A proline marked the site, at the point where a loop of the target ran into a short helix, with arginines and lysines on either side. The target was the signal recognition particle 19 kDa protein from Archaea, and the binder was a helical miniprotein of 71 residues. All structures and outcomes described here were computed, and none was confirmed by experiment.

Target sequence: MKKRIGKIIYPIYLDSKVSRSRGRRVPISLAAPNLRLDELINALAALDLKYNVEANSSHPASVYHSKGRVIVEYPGKKNELLKLIAKKVRELRAKRGKGS

Starting binder sequence: WFDSLMRLISYSDYSPLYAAEAYRLRRELDEAIERGDERAIRERTEDLEMVREFAEDDYRRAMAAAEAANQ

Co-folded model of the target and the binder:
């Protein structure tokens, strides 16, 4: 029996530059362009959700496009989790954009 | 079908975002149909179906919360 009890979330699930056939899992209006793994992690932390990061590489060249993923302990539906993360990413980006 | 989608969207906390995307997708789909662009038709249809799926989830969550509040 598989012991992973969380939901697996890849950054491409929430990336508006990714087509549905290539892996996007939310409507474009909820997604964000070029979503990075660190932004996904920051959103999960801001939501106070438990997660585990499974980064495939620590090489500098892979920092922006790593195959990293997170395993999120979430008892609800995966689409509900994706919507929560997407909203938080948009909020965090809006704060940074206004500050710049 | 589109009217039912817009009604479904109205129950969602994300309704401004879904509505804007749905109207854009409808316009782009109509244009793709006029020019016979089968790939664009398929892609826009798939994106509309995703919006509907998410709006249906929001509707079901709202209905479940209403039932829980009545207990």
């Amino acid at each position: 029996m598989k012991k992973r009890i969380g939901k697996i979330i890849y950054p491409i699930y929430l990336d508006s530059k990714v087509s549905r056939s290539r892996g996007r899992r939310v409507p474009i209006s909820l997604a964000a362009p070029n979503l990075r793994l660190d932004e996904l992690i920051n959103a999960l932390a801001a939501l106070d959700l438990k997660y585990n990061v499974e980064a495939n590489s620590s090489h500098p060249a892979s920092v922006y496009h790593s195959k990293g993923r997170v395993i999120v302990e979430y008892p609800g539906k995966k689409n509900e989790l994706l919507k929560l993360i997407a909203k938080k990413v948009r909020e965090l980006r809006a704060k940074r954009g206004k500050g710049s | 079908w589109f009217d039912s989608l817009m009604r479904l969207i109205s129950y969602s906390d994300y309704s401004p975002l879904y509505a804007a995307e749905a109207y854009r997708l409808r316009r782009e789909l109509d244009e793709a149909i006029e020019r016979g662009d089968e790939r664009a038709i398929r892609e826009r249809t798939e994106d509309l179906e995703m919006v509907r799926e998410f709006a249906e989830d929001d509707y079901r969550r709202a209905m479940a919360a209403a039932e829980a509040a009545n207990q």

In the starting model, the target's Pro27 lay against Glu21 from the binder's second helix and Met50, Val51 and Phe54 from its third. At the edges, the binder's Asp47 and Asp58 formed salt bridges with the target's Arg24 and Lys83, respectively. Every mutation below was made in the binder.

## Step 1: Y18L+E21D+V51I

One would expect the Y18L+E21D+V51I variant to bind about as tightly as the starting design. The shorter Asp21 kept Glu21's hydrogen bonding to the target's Ser29 but no longer reached Pro27 or Ile28. Leu18 only grazed the target's Leu30, where tyrosine had packed, while Ile51 still met Pro27. The binder shifted and gained contacts elsewhere, including a salt bridge from its Glu46 to the target's Arg20, which may have offset the losses. The mutations were not kept.

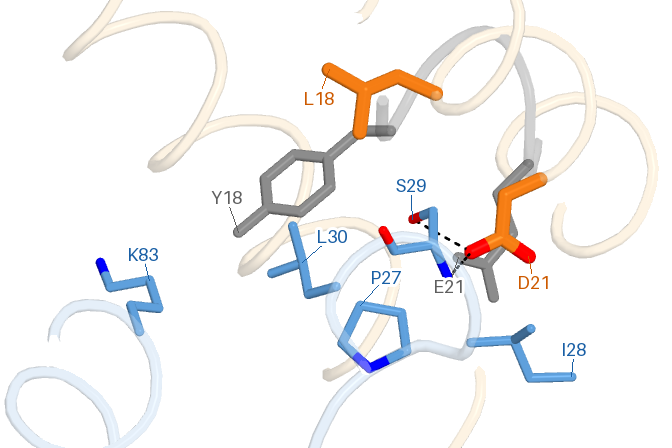
E21D and Y18L near the target's Pro27, Ile28, Ser29 and Leu30, with old side chains gray, new ones orange and target residues blue. Dashes in these pictures mark polar contacts in a single prediction; the description keeps to bonds found in a majority of the models.

## Step 2: R24F+V51W+D57Y

For R24F+V51W+D57Y, the predicted verdict on binding was strongly unfavorable, and no reliable complex emerged. The binder's Arg24 and Asp57 had hardly met the target, whereas Val51 had rested on Pro27. Tryptophan may have been too large for that space, but with three aromatic groups arriving together the cause could not be assigned.

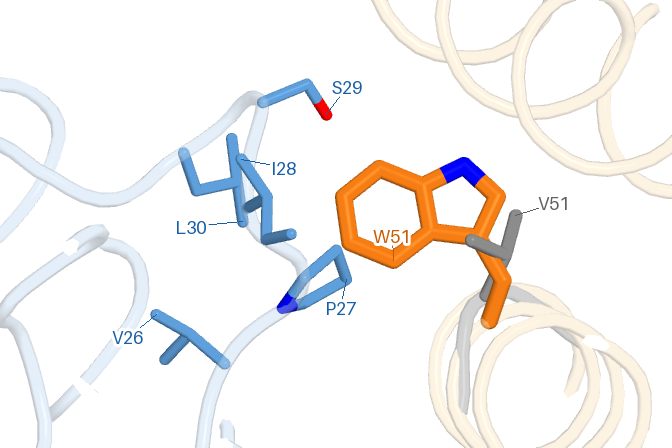
V51W, overlaid on the earlier pose, beside the target's Val26, Pro27 and Leu30.

## Step 3: Y18L

In the modelled complex, the Y18L variant bound less favorably than the starting design, which remained the best so far. Tyr18 had packed against the target's Leu30, and the smaller leucine may have covered it less well. The variant's position was too uncertain to check this.

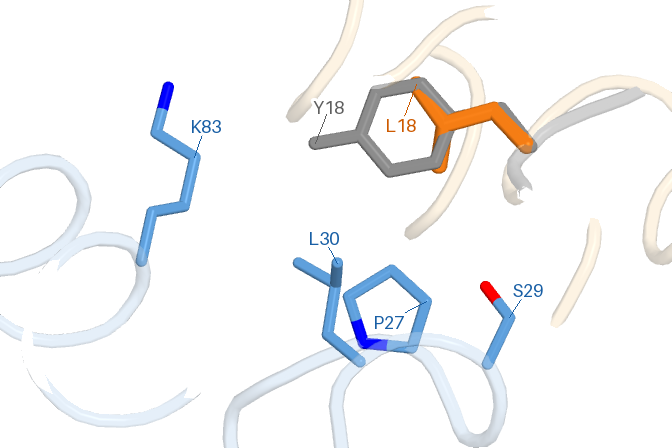
Y18L, overlaid on the earlier pose, near the target's Pro27, Ser29 and Leu30.

## Step 4: M50T+D57M+R61K

One would expect M50T+D57M+R61K to bind more tightly, and it became the best design so far. Thr50 gave up methionine's contact with the target's Arg25, but still packed on Arg20, Val26 and Pro27 and added a hydrogen bond to Arg20. Met57 lay along the target's Asn79, Glu80 and Lys83, which aspartate had scarcely reached. Arg61 had held a positive charge near that same lysine, whereas Lys61 made no consistent contact.

The binder's Phe54 lost its contact with Lys83. A new hydrogen bond, broader packing and reduced repulsion could each have outweighed that loss, but none was tested separately.

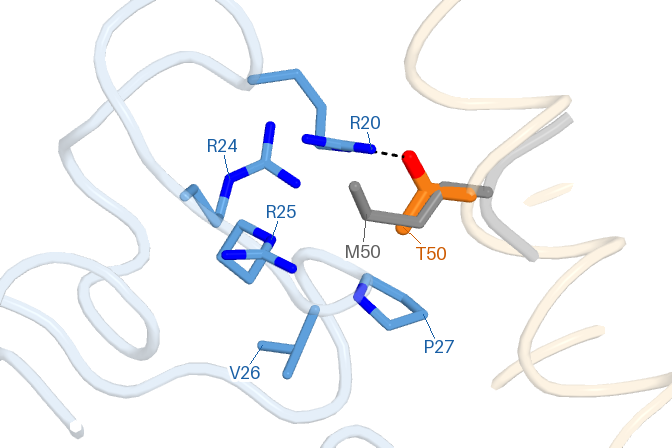
M50T among the target's Arg20, Arg25, Val26 and Pro27.

## Step 5: Y18L

For Y18L on this new background, the computed verdict was neutral. Leu18 packed on the target's Pro27 as well as Leu30, and the binder's Phe54 regained Lys83. The added contacts brought no clear benefit, so Tyr18 stayed.

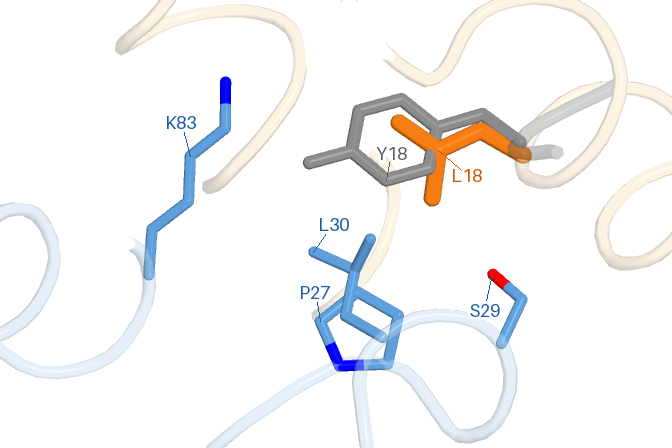
Y18L beside the target's Pro27, Leu30 and Lys83.

## Step 6: L17R

In the modelled complex, L17R bound far less favorably than the best design so far and had no dependable orientation. Leu17 had only brushed the target's Ser29 and Arg90. An arginine there might have been repelled by Arg90, or its length might have been hard to accommodate.

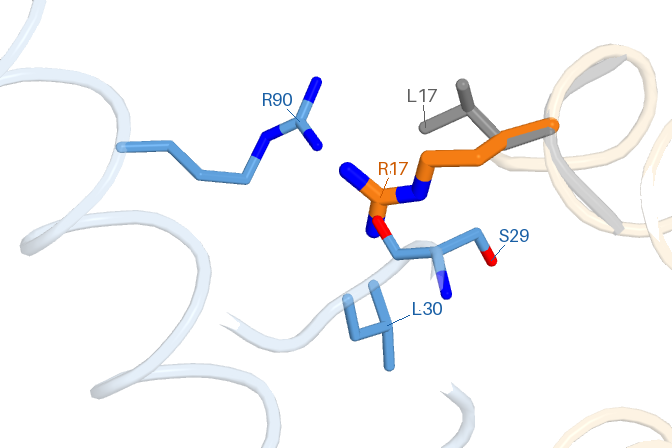
L17R, overlaid on the earlier pose, near the target's Ser29, Leu30 and Arg90.

## Step 7: E46N

One would expect E46N to bind about as tightly as the best design so far. Asn46 lay against the target's Arg20 as glutamate had. Glu46 had formed no salt bridge in this design, which probably explained why its charge was dispensable. The mutation was not kept.

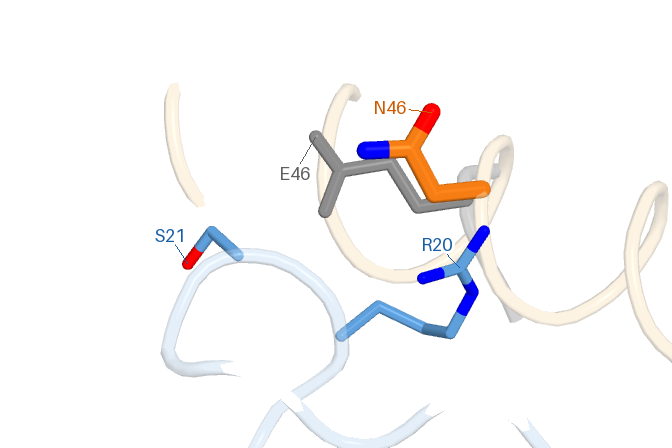
E46N next to the target's Arg20 and Ser21.

## Step 8: Y14E

For Y14E, the predicted verdict was favorable, and the variant became the best design so far. Tyr14, in a binder loop, had packed on the target's Leu30, Lys83 and Lys87. Glutamate instead formed a salt bridge with Arg90. The binder's neighboring Asp13 now paired with Lys87, and its Phe54 packed on Lys83. Removing the ring may have let an acidic loop settle against this basic face.

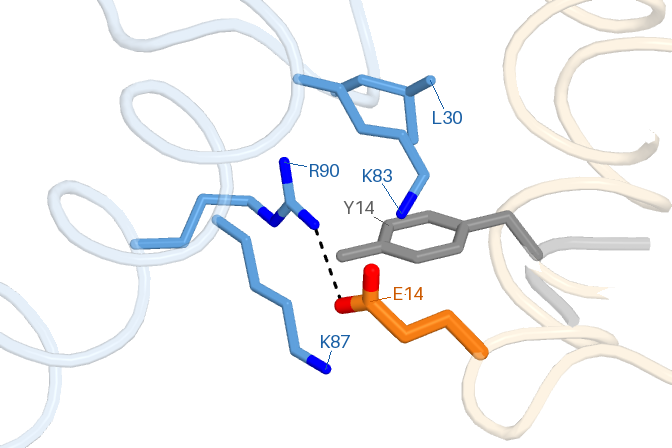
Y14E facing the target's Leu30, Lys83, Lys87 and Arg90.

## Step 9: E14S

In the modelled complex, E14S bound about as favorably as the best design so far. Serine traded the salt bridge with the target's Arg90 for a hydrogen bond to Lys83. The preceding gain therefore seemed to owe more to replacing tyrosine with a smaller polar residue than to one particular ion pair. Glu14 was retained.

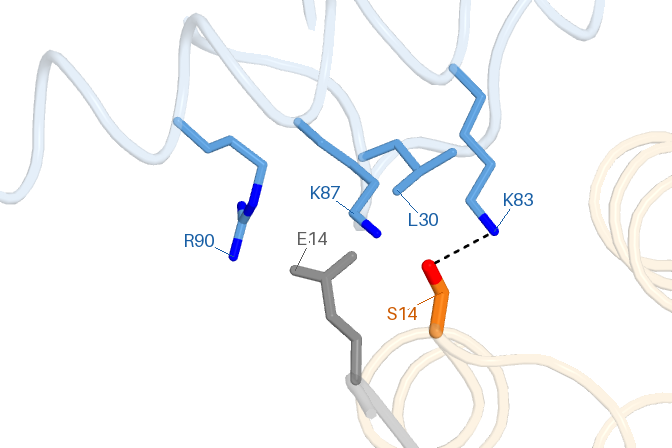
E14S near the target's Lys83, Lys87 and Arg90.

## Step 10: D47E

One would expect D47E to leave binding essentially unchanged. Either acid formed a salt bridge with the target's Arg24, whose long, flexible side chain could presumably adjust to an extra methylene group in its partner. Asp47 stayed.

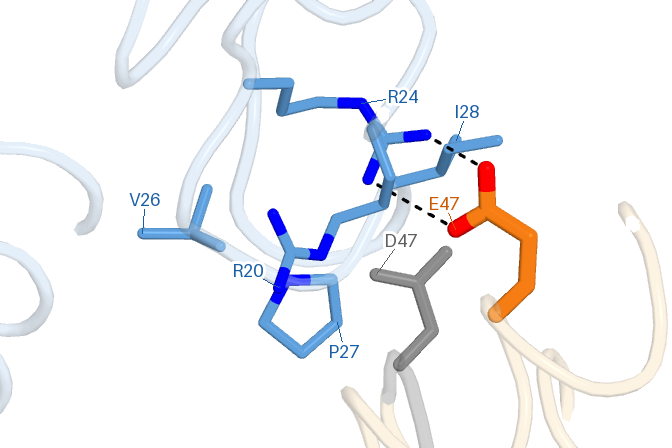
D47E beside the target's Arg20 and Arg24.

## Step 11: E21Q+R39K+D58E

For E21Q+R39K+D58E, the computed verdict was strongly unfavorable, with no trustworthy placement of the binder. Glu21 had hydrogen-bonded to the target's Ser29 and to the backbone of Ile28 and Ser29. Asp58 had paired with the target's Lys83, and Arg39 had no stable contact. Backbone NH groups at the start of a helix favor a carboxylate, so the neutral glutamine was a plausible cause, although the longer Glu58 could also have contributed.

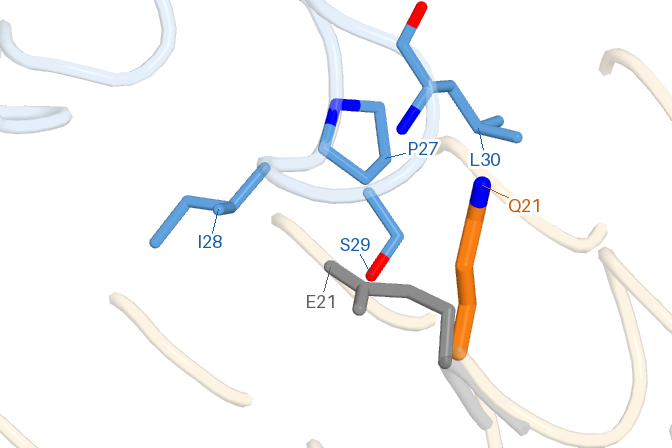
E21Q, overlaid on the earlier pose, at the target's Pro27, Ile28 and Ser29.

## Step 12: E21G

In the modelled complex, E21G bound less favorably than the best design so far. Glycine lost Glu21's hydrogen bonds and its packing on the target's Pro27, leaving only a slight touch on Ser29. As a lone mutation, it pointed directly to the value of the glutamate side chain, though glycine may also have loosened the binder's helix.

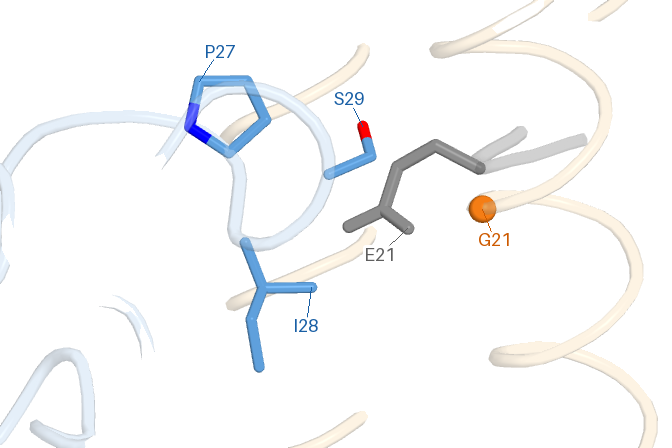
E21G opposite the target's Pro27, Ile28 and Ser29.

## Step 13: Y18L

One would expect Y18L, now made alongside Glu14, to bind more tightly, and it became the best design so far. Leu18 again packed on the target's Pro27 and Leu30, where tyrosine had met only Leu30. This time the backbone of the binder's Leu17 gained a hydrogen bond to the target's Ser29, while Phe54 lost contact with Leu30.

The same mutation had been unfavorable in step 3 and neutral in step 5. Its value evidently depended on its surroundings, and perhaps the second helix could settle closer only once both tyrosines were gone.

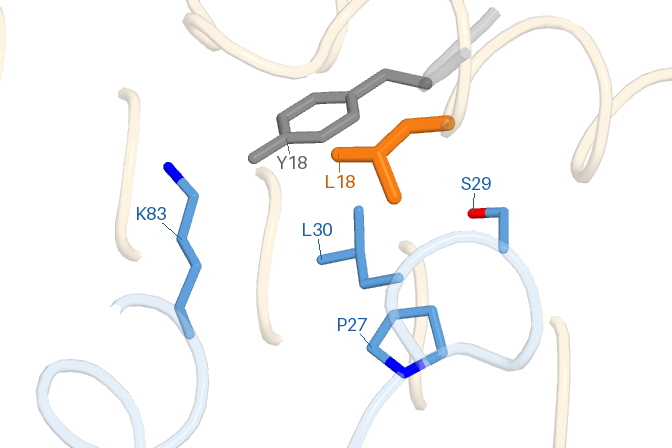
Y18L with the target's Pro27, Ser29 and Leu30.

## Step 14: E21N

For E21N, the predicted verdict was strongly unfavorable, and the complex could not be modelled with confidence. Asparagine was both shorter than glutamate and uncharged, so it probably could not reproduce the hydrogen bonding to the target's Ile28 and Ser29. It fared worse than glycine had on the previous background, a difference the contacts did not explain.

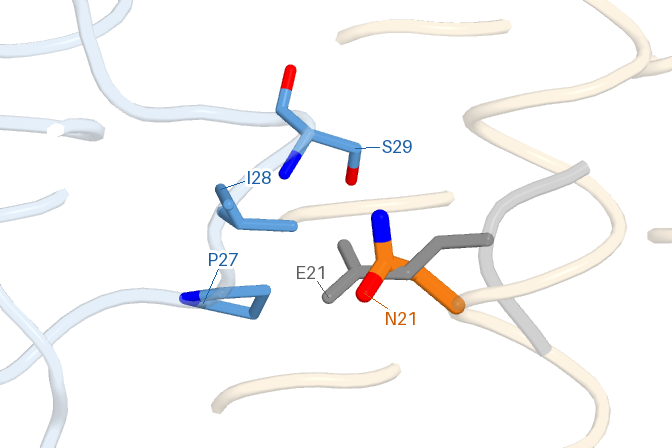
E21N near the target's Pro27, Ile28 and Ser29.

## Step 15: E14L+E21D+D47M

In the modelled complex, E14L+E21D+D47M bound far less favorably than the best design so far and found no reliable position. The mutations removed the acids that had paired with the target's Arg90 and Arg24, and shortened the one that reached Ile28 and Ser29. Asp21 had been tolerated among the mutations of step 1, so the lost charges may have mattered, but no single change could be blamed.

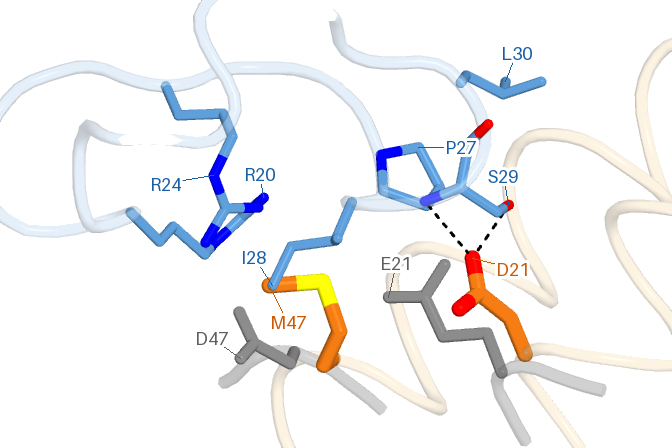
E21D and D47M near the target's Arg24, Pro27, Ile28 and Ser29.

## Step 16: F54Y

One would expect F54Y to bind much more weakly, and its placement on the target was uncertain. Phe54 had sat among the target's Val26, Pro27, Asn79 and Lys83. Tyrosine added only a hydroxyl group, which suggested that this recess had no room for it or no partner to replace the water it would shed.

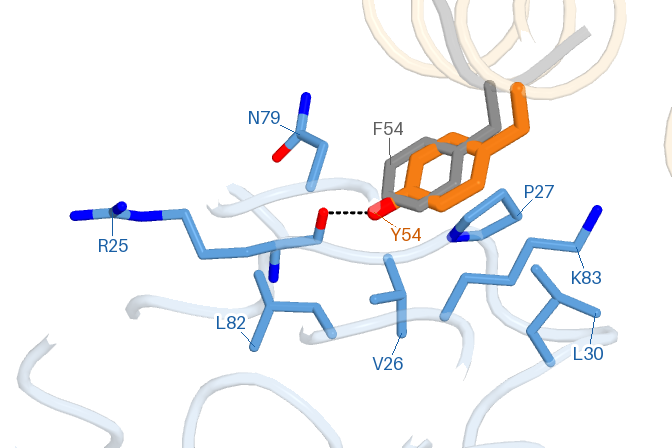
F54Y among the target's Val26, Pro27, Asn79 and Lys83.

## Step 17: L17M

For L17M, the computed verdict was strongly unfavorable. Yet Met17 kept the backbone hydrogen bond to the target's Ser29 and the packing on Leu30, and added packing on Ser29 and Arg90. The contacts did not account for the result. Together with L17R, it hinted that this position suited branched leucine better than a longer, more flexible chain.

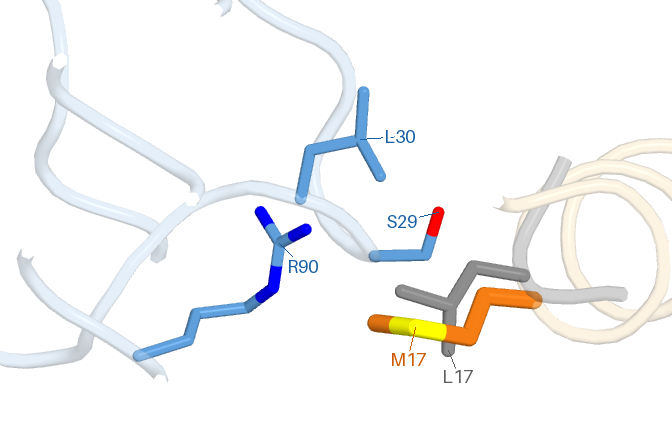
L17M beside the target's Ser29, Leu30 and Arg90.

## Step 18: L18R

In the modelled complex, L18R bound far less favorably than the best design so far, with no well-defined arrangement. Leu18 had covered the target's nonpolar Pro27 and Leu30. Arginine probably put a charge on that patch and brought it close to an already positive surface.

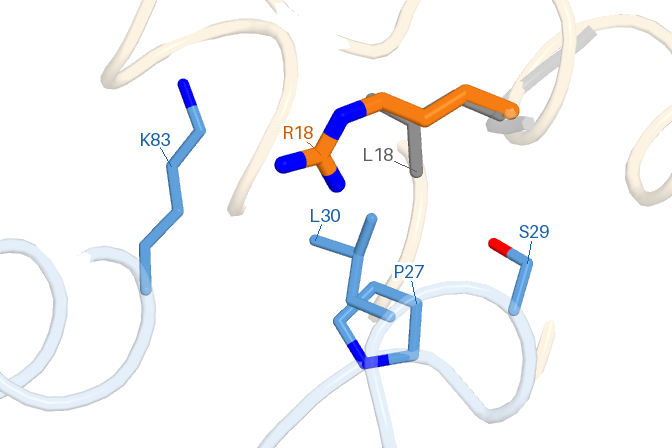
L18R, overlaid on the earlier pose, near the target's Pro27, Leu30 and Lys83.

## What the target wanted from a binder

The best design overall came from step 13 and carried Y14E+Y18L+M50T+D57M+R61K. It was predicted to bind far better than the starting design, and its interface was modelled with confidence.

Final binder sequence: WFDSLMRLISYSDESPLLAAEAYRLRRELDEAIERGDERAIRERTEDLETVREFAEMDYRKAMAAAEAANQ

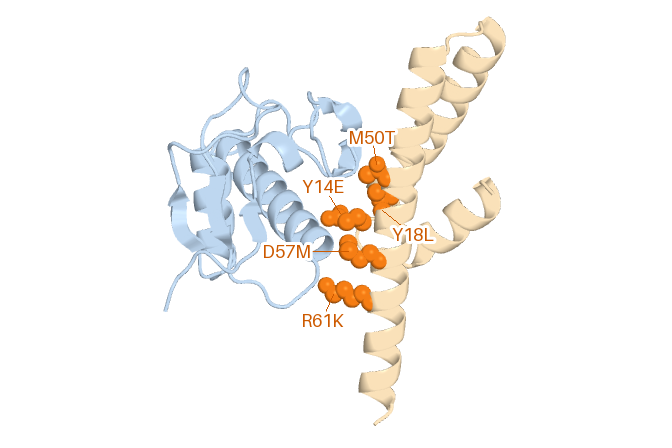
The final complex, with the target pale blue, the binder pale orange and the side chains that differ from the start as orange spheres.

The predictions favored a closely fitted nonpolar center over the target's Val26, Pro27 and Leu30, supplied by the binder's Leu17, Leu18, Val51 and Phe54. Leucine was preferred at position 18 only after the other changes were in place. Beside this center, the binder's Glu21 was the main polar anchor, with the charge and reach to engage the backbone of the target's Ile28 and Ser29. Thr50 and Met57 extended the interface toward the target's Arg20 and its Asn79–Lys83 stretch, although they were credited only jointly with Lys61, which in the final model paired with the target's Glu80.

Around the rim, the predictions favored acidic or small polar groups facing the target's basic residues. The binder's Asp13 met Lys83 and Lys87, Glu14 met Arg90, Asp47 met Arg24, and Asp58 met Lys83. This rim allowed some latitude, accepting serine at binder position 14, asparagine at 46 and glutamate at 47. The center allowed much less: the models argued against arginine at binder positions 17 or 18, methionine at 17, a hydroxyl on the ring at 54, and loss of the carboxylate at 21.